The target was a DUF192 domain-containing protein from a Latescibacteria bacterium.

Target sequence: MSVHNKTRGTMLAKHLLTLNSNTYSTLRSLNRAGIPKNCALWIAPCRAIYTVGLKKTVDIAFLNRHGRVVSLYRNFPPDCIADSASGAVSAVELPPDALSESDTDVGDTIELDPT

Starting antibody Fv, numbered sequentially along each chain: VH: QVQLQESGPGLVKPSETLSLTCTVSGGSINSPRSYWGWIRQPPGKGLEWIGSILAGEIPNYNPSLKSRVTISVDTSKNQFSLKMNSMTAADTAVYYCARGSAKSLSPGVYRITNNFEYWGQGTLVTVSS VL: QSALTQPPSVSGAPGQRVAISCTGSSALIGKGNSVHWYQQLPRTAPKLLIYGNNKRPSGVPDRFSGSQSGTSASLVITGLQPEDEADYFCQSSDRSLGRRVFGTGTKVTVL

A model of the two together, with the target as the first chain:
Amino acid sequence: MSVHNKTRGTMLAKHLLTLNSNTYSTLRSLNRAGIPKNCALWIAPCRAIYTVGLKKTVDIAFLNRHGRVVSLYRNFPPDCIADSASGAVSAVELPPDALSESDTDVGDTIELDPT
Amino acid sequence: QVQLQESGPGLVKPSETLSLTCTVSGGSINSPRSYWGWIRQPPGKGLEWIGSILAGEIPNYNPSLKSRVTISVDTSKNQFSLKMNSMTAADTAVYYCARGSAKSLSPGVYRITNNFEYWGQGTLVTVSS
Amino acid sequence: QSALTQPPSVSGAPGQRVAISCTGSSALIGKGNSVHWYQQLPRTAPKLLIYGNNKRPSGVPDRFSGSQSGTSASLVITGLQPEDEADYFCQSSDRSLGRRVFGTGTKVTVL
């Protein structure tokens, strides 16, 4: 399963892991290395992203119920909390620079490709 | 203003389990930017961090106590709790609950500071036959 | 084993300057770890006095200051007053273990 920016016609990730808030918290407590290249974490439901214990920066996009980016953070630091914008129901956490390399910005529509 | 109050037994027998509760008022225990901790102080001695829990989902324990300690949250009662198994005389101490909060760096971005800015008054727990 | 070491006691006359050191391993101080300080008046809970190495919470007088250099941190009290007689603890965290560590504590005596 891959993650696409429908608005730009670009790919954000080849490999997606879907998590809920409990599973995400467990993953963060165990995995401090960050997200491998071409991978993404999709967290639903999600109101905030916690980077506690990470060793690298991450890219974050918060999505509304239609898959539209309502806020994003590029190279978000470890040991911080990224708060979601109003209307966010999910988030995608990506390796550093994935948002820039896919030309992704606020207002773009993100889509999962089951193929 | 946030206030914390410890409650529980003041006397515990050796080998038994300590159970303490911290009641939070003037704020929500479910705040996503807060972390909640237990710290103890043997009489006349220093402070020892027991453990803390971030946003109800990320527990973290002092490695020296980890095998005996459980921290949990009850959001319906606005409380968090400490359980410590296999109590001995060396566990006699004043037990404090405490709260720390992440600090704003910019809009939507908060830094976890790992300090404790609000403290309960403390409760003495004596381990004795 | 990780420890934050403080002198057991420091004393000064009213109006004098006292300094309290806090030393530890590089895992605790000096690799981006912030040092915090707590004041504990007799028979009371600790109170946050300095956070983030050198920042004062609202209500803490500016005669209290903190600093960090290398693997050492320092709390300085200028214009020492009788009400400053208390125990003082430094605190940091080991980010790789998520552990919070308190210093051994320093009793400040006002002569």

Nothing was measured in a laboratory: all structures and changes in binding were model predictions.

## Candidate 1

Heavy-chain A102P/G108R was combined with light-chain L97Y. In CDR-H3, A102 had grazed target I81, and G108 had formed backbone hydrogen bonds with target Y73 and D83. L97, in CDR-L3, had no steady contact. The model expected binding to fall sharply from the starting design, which remained the reference. No reliable pose emerged, leaving the cause unclear.

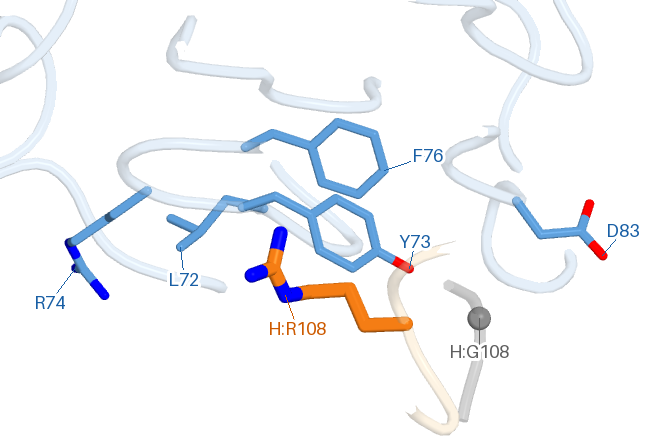
Heavy-chain G108R overlaid on the earlier pose near target Y73 and D83, with the old side chain gray, the new one orange and target residues blue. Only one of the repeated predictions is pictured each time, with dashes for its possible hydrogen bonds; only those that persist from model to model count as bonds in the text.

## Candidate 2

Heavy-chain E57I replaced a CDR-H2 glutamate that had brushed target S25. Predicted binding improved, and this candidate became the reference. The isoleucine made no steady contact, so the contacts did not explain the gain. Removing a charge from the interface edge may have helped.

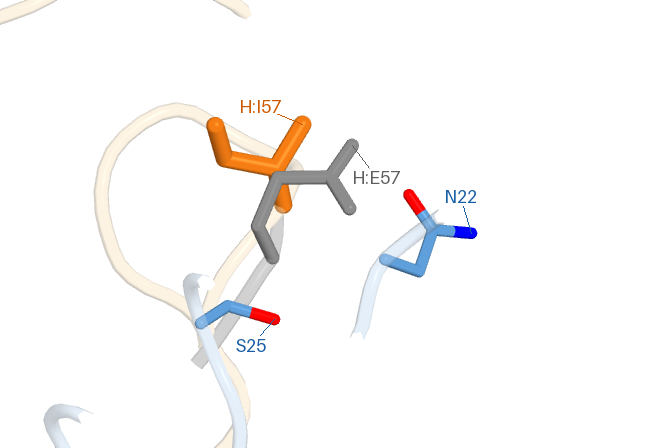
Heavy-chain E57I with target N22 and S25.

## Candidate 3

Heavy-chain P32S/Y110F came with light-chain L97M. The backbone of P32, in CDR-H1, had hydrogen-bonded to target Y50. Y110, in CDR-H3, had paired backbones with target I81 and rested against target D83, while L97 had no lasting contact.

Modelled engagement was greatly reduced, and the reference stayed. F110 kept its contacts and added packing on I81, while M97 remained unengaged. S32 lost the Y50 bond and heavy-chain R33 lost its packing on I81, suggesting a loosened CDR-H1.

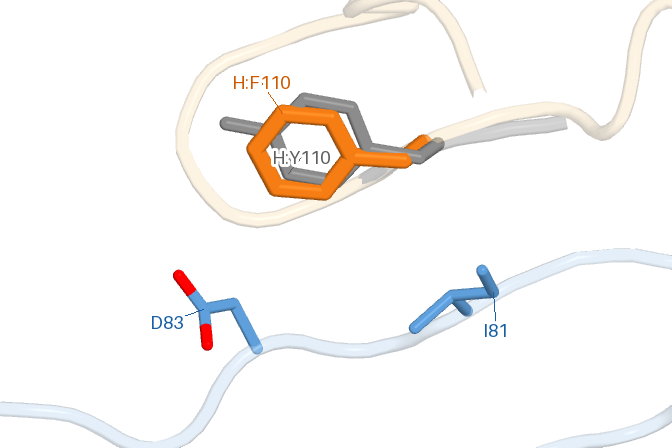
Heavy-chain Y110F with target I81 and D83.

## Candidate 4

Heavy-chain A102W/I112F was joined by light-chain S96W. A102 had skimmed target I81, and S96 target R32. I112, in CDR-H3, had packed against target D79 and I81 and paired backbones with D79.

Per the model, binding moved steeply downward, leaving the reference in place. W96 reached target V52, but W102 found no steady partner and F112 lost D79. Heavy-chain R111 gained hydrogen bonds to the target backbone, while heavy-chain A55 and I58 left target Y50. Together, the bulky rings probably shifted the loops.

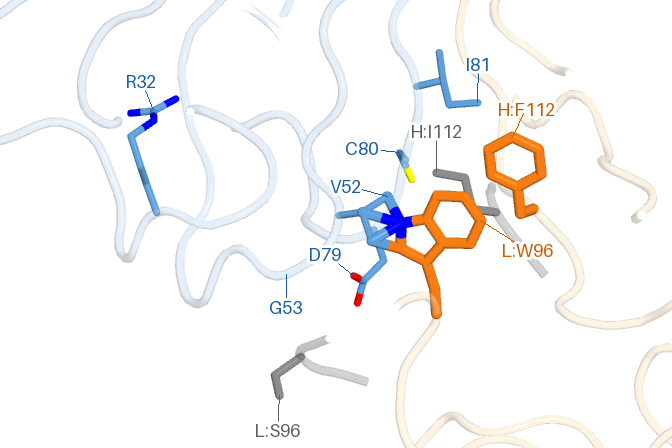
Heavy-chain I112F and light-chain S96W with target R32, V52, D79 and I81.

## Candidate 5

Heavy-chain P59T/A102L/I112N altered an unengaged CDR-H2 proline, the alanine beside target I81 and the isoleucine holding target D79 and I81. With these replacements, the complex was predicted to be much weaker, and the reference was kept. Without a trustworthy pose, no single replacement could be blamed.

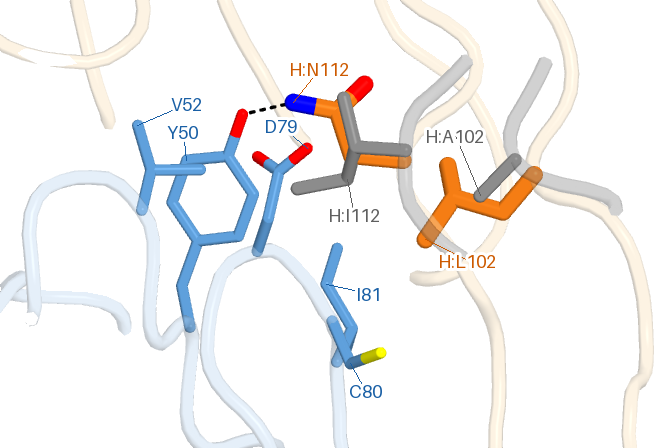
Heavy-chain I112N/A102L with target V52, D79 and I81.

## Candidate 6

Heavy-chain R33A/Y110K/I112L changed three contact residues. R33, in CDR-H1, had formed a salt bridge with target D83 and leaned on target I81. Y110 and I112 had paired backbones with target I81 and D79, respectively, besides packing nearby.

Predicted affinity went down, so the reference stood. Both backbone bonds survived, and K110 took over the salt bridge. However, A33 only grazed I81, and L112 traded its packing for target V52. Reduced cover over I81 may have contributed.

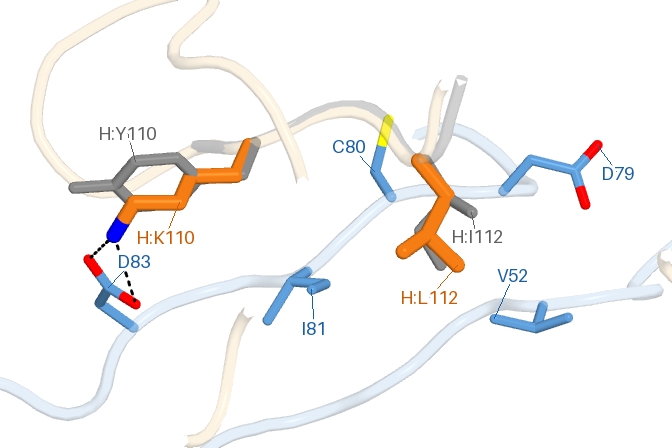
Heavy-chain I112L/Y110K with target V52, D79, I81 and D83.

## Candidate 7

Heavy-chain I112D put an acid in place of the isoleucine lying against target D79 and I81. The model expected binding to fall, and the reference was retained. D112 held no steady contact, losing even the backbone bond. Repulsion from the negatively charged D79 was a likely cause.

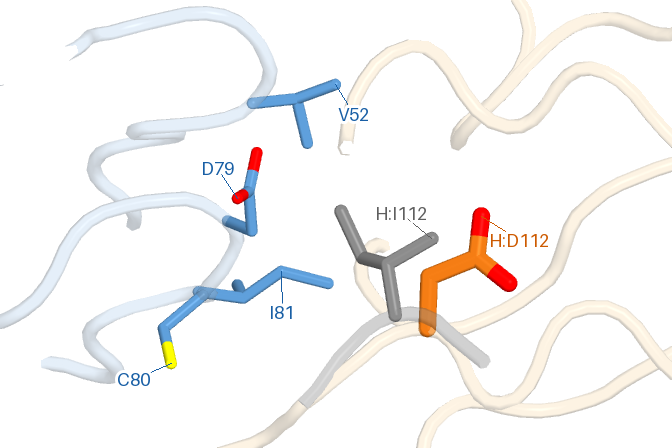
Heavy-chain I112D with target V52, D79 and I81.

## Candidate 8

Heavy-chain A55G/L105I/G108N spanned CDR-H2 and CDR-H3. A55 had packed against target Y50, L105 had brushed target C80, and G108 had hydrogen-bonded to target Y73 and D83.

Binding improved in the prediction, making this the new reference. N108 lost the Y73 bond but kept the D83 bond and added packing there. G55 and I105 touched their neighbours only lightly. Heavy-chain L54 and I112 gained packing on target V52, although heavy-chain R33 left target I81. The loops may have settled more snugly, but no replacement could be credited alone.

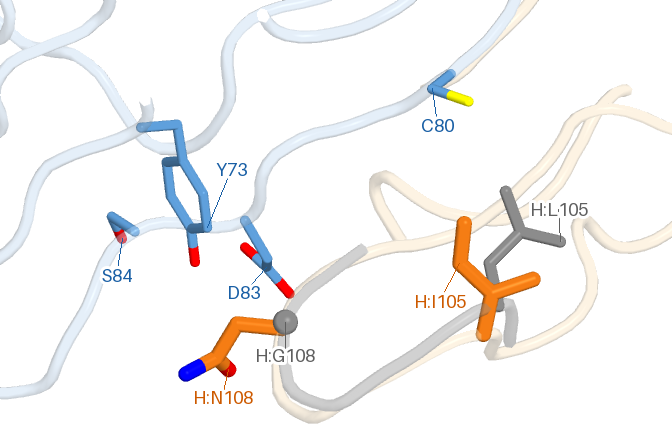
Heavy-chain G108N/L105I with target Y73, C80 and D83.

## Candidate 9

Heavy-chain I112N was tested alone. I112 had been packing against target V52, D79 and I81, with its backbone bonded to D79. Computed engagement was comparable to the reference, which stayed. N112 kept the backbone bond and V52 contact, and light-chain R95 gained packing on D79. Given the result with the similarly sized aspartate, charge seemed more troublesome here than polarity.

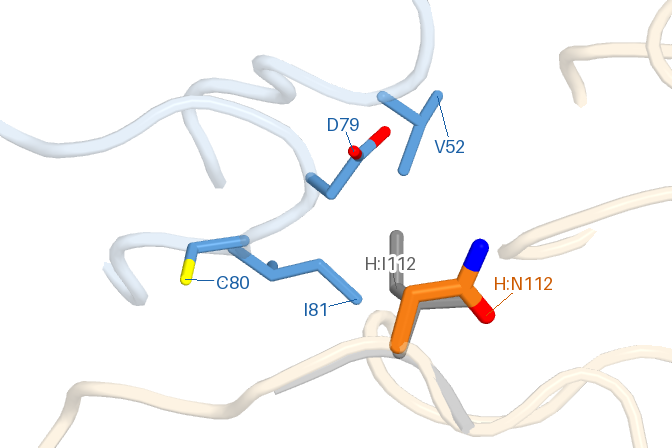
Heavy-chain I112N with target V52, D79 and I81.

## Candidate 10

Heavy-chain R111P replaced the CDR-H3 arginine resting on target C80. Modelled binding moved far downward, and the reference held. P111 still touched C80, but heavy-chain N108 lost target D83 in favor of Y73, and heavy-chain L54 lost target V52. Proline's rigid ring may have distorted the stretch that paired with the target strand, and the lost positive charge may also have mattered.

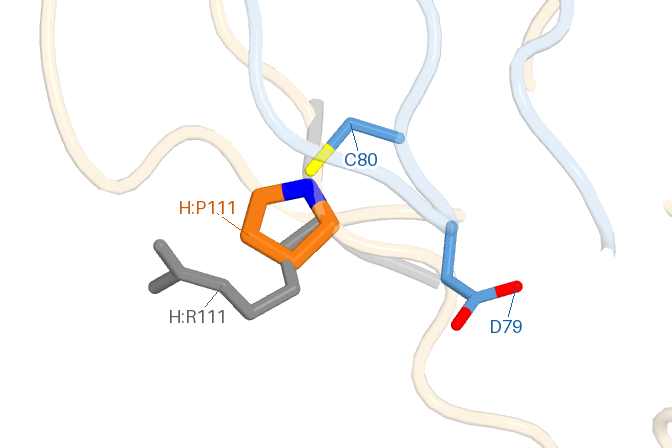
Heavy-chain R111P with target D79 and C80.

## Candidate 11

In heavy-chain I57L/V109I/R111E, the original I57 had skimmed target S25 and Y50, V109 had nestled against target Y73 and F76, and R111 had lain on target C80.

The predicted complex was much weaker, so the reference remained. I109 and E111 preserved those contacts, and L57 grazed target Y24, L27 and R47. Heavy-chain L54 and I112 both lost target V52. Reversing a charge near target D79 was one plausible cause, though it was not isolated.

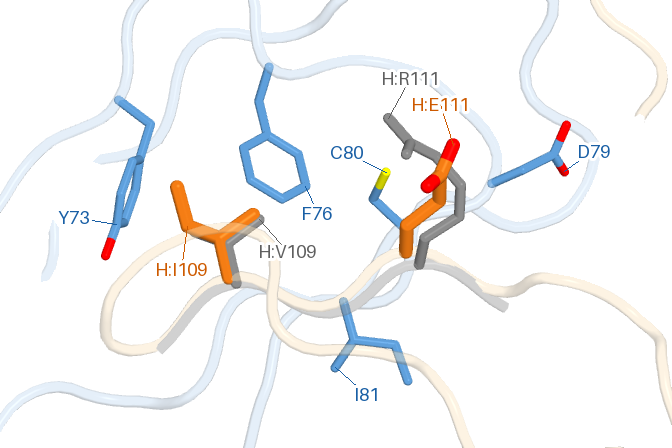
Heavy-chain V109I/R111E with target Y73, F76, D79 and C80.

## Candidate 12

Heavy-chain P32I replaced the proline whose backbone had bonded to target Y50. Predicted affinity went up, and this candidate became the reference. I32 preserved the bond and packed against target A48 and D83. Heavy-chain I58 gained target S29, and heavy-chain Y110 packed on target I81. The larger hydrophobic side chain apparently filled space against the target strands, outweighing the loss of the salt bridge between heavy-chain R33 and target D83.

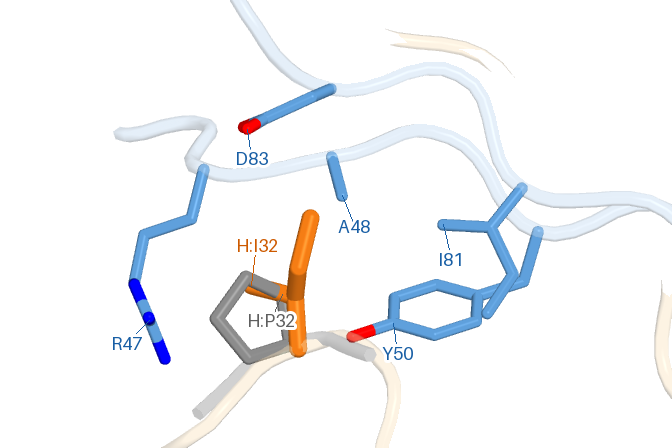
Heavy-chain P32I with target A48, Y50 and D83.

## Candidate 13

Heavy-chain I32V/P107T/Y110L changed the isoleucine contacting target A48, Y50 and D83, a CDR-H3 proline brushing target Y73, and the tyrosine holding target I81.

The model expected binding to fall sharply, and the reference was kept. T107 and L110 retained their contacts, while V32 kept A48 and Y50 but exchanged D83 for target R47. Heavy-chain I58 lost target S29, and heavy-chain I112 lost target V52. The smaller side chains may jointly have loosened the fit.

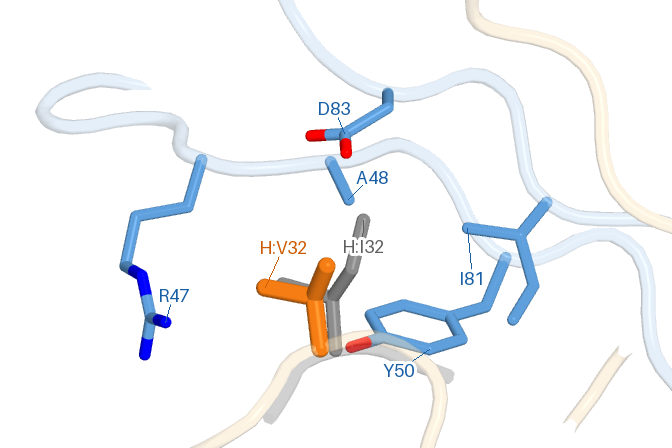
Heavy-chain I32V with target R47, A48, Y50 and D83.

## Candidate 14

Light-chain L97V shortened a leucine that had only grazed target R32. Predicted binding was essentially unchanged, as was the choice of reference. V97 made no steady contact, and heavy-chain I57 slipped off target S25. The light-chain position was probably too peripheral for this small change to matter.

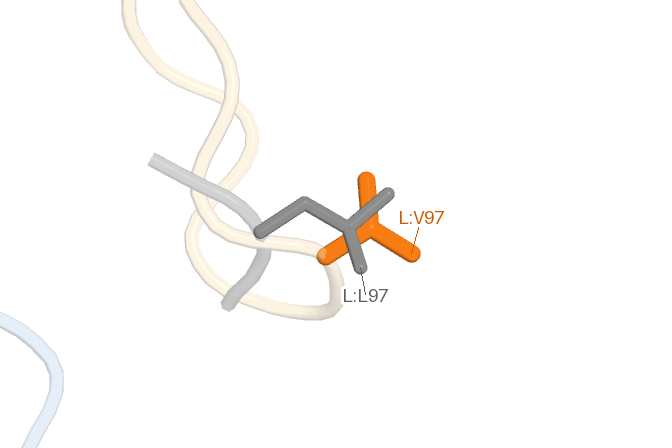
Light-chain L97V, with no target residue close enough to draw.

## Candidate 15

Heavy-chain G55M added a long side chain where glycine had lightly touched target Y50. Modelled engagement dropped greatly, and the reference stood. M55 packed against Y50, but heavy-chain L54 lost target V52, and heavy-chain I57 and I58 lost target S25. The added bulk probably displaced CDR-H2.

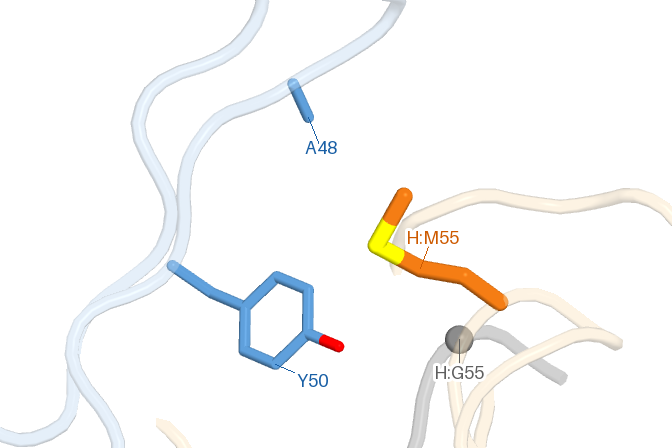
Heavy-chain G55M with target A48 and Y50.

## The resulting design

Candidate 12 was the best overall, carrying heavy-chain P32I/A55G/E57I/L105I/G108N. Its interface was modelled with confidence, and it was predicted to bind far better than the starting design.

Final sequence: VH: QVQLQESGPGLVKPSETLSLTCTVSGGSINSIRSYWGWIRQPPGKGLEWIGSILGGIIPNYNPSLKSRVTISVDTSKNQFSLKMNSMTAADTAVYYCARGSAKSISPNVYRITNNFEYWGQGTLVTVSS VL: QSALTQPPSVSGAPGQRVAISCTGSSALIGKGNSVHWYQQLPRTAPKLLIYGNNKRPSGVPDRFSGSQSGTSASLVITGLQPEDEADYFCQSSDRSLGRRVFGTGTKVTVL

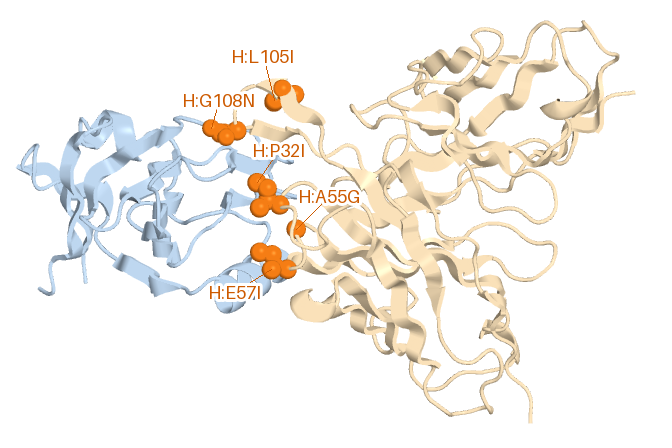
The whole final complex, with the target pale blue, the binder pale orange and side chains differing from the start as orange spheres.

The predictions favored a CDR-H3 lying along the target strand, with heavy-chain N108, Y110 and I112 pairing backbones with target D83, I81 and D79. Heavy-chain V109 supplied hydrophobic packing against target Y73 and F76, and light-chain R95 a positive charge for D79. Arginine at heavy-chain 111, over target C80, was best retained, and position 112 suited uncharged isoleucine or asparagine.

Elsewhere on the heavy chain, they favored isoleucine at 32 against target A48 and D83, a small residue at 55, and hydrophobic side chains at 54, 57 and 58 over target Y50, V52 and the helix bearing S25.

The heavy-chain changes to avoid were an acid at 112, proline at 111 and bulk at 55. Replacing A102 or Y110, or placing glutamate at 111, also accompanied predicted losses, but only in combinations, so those warnings were less certain.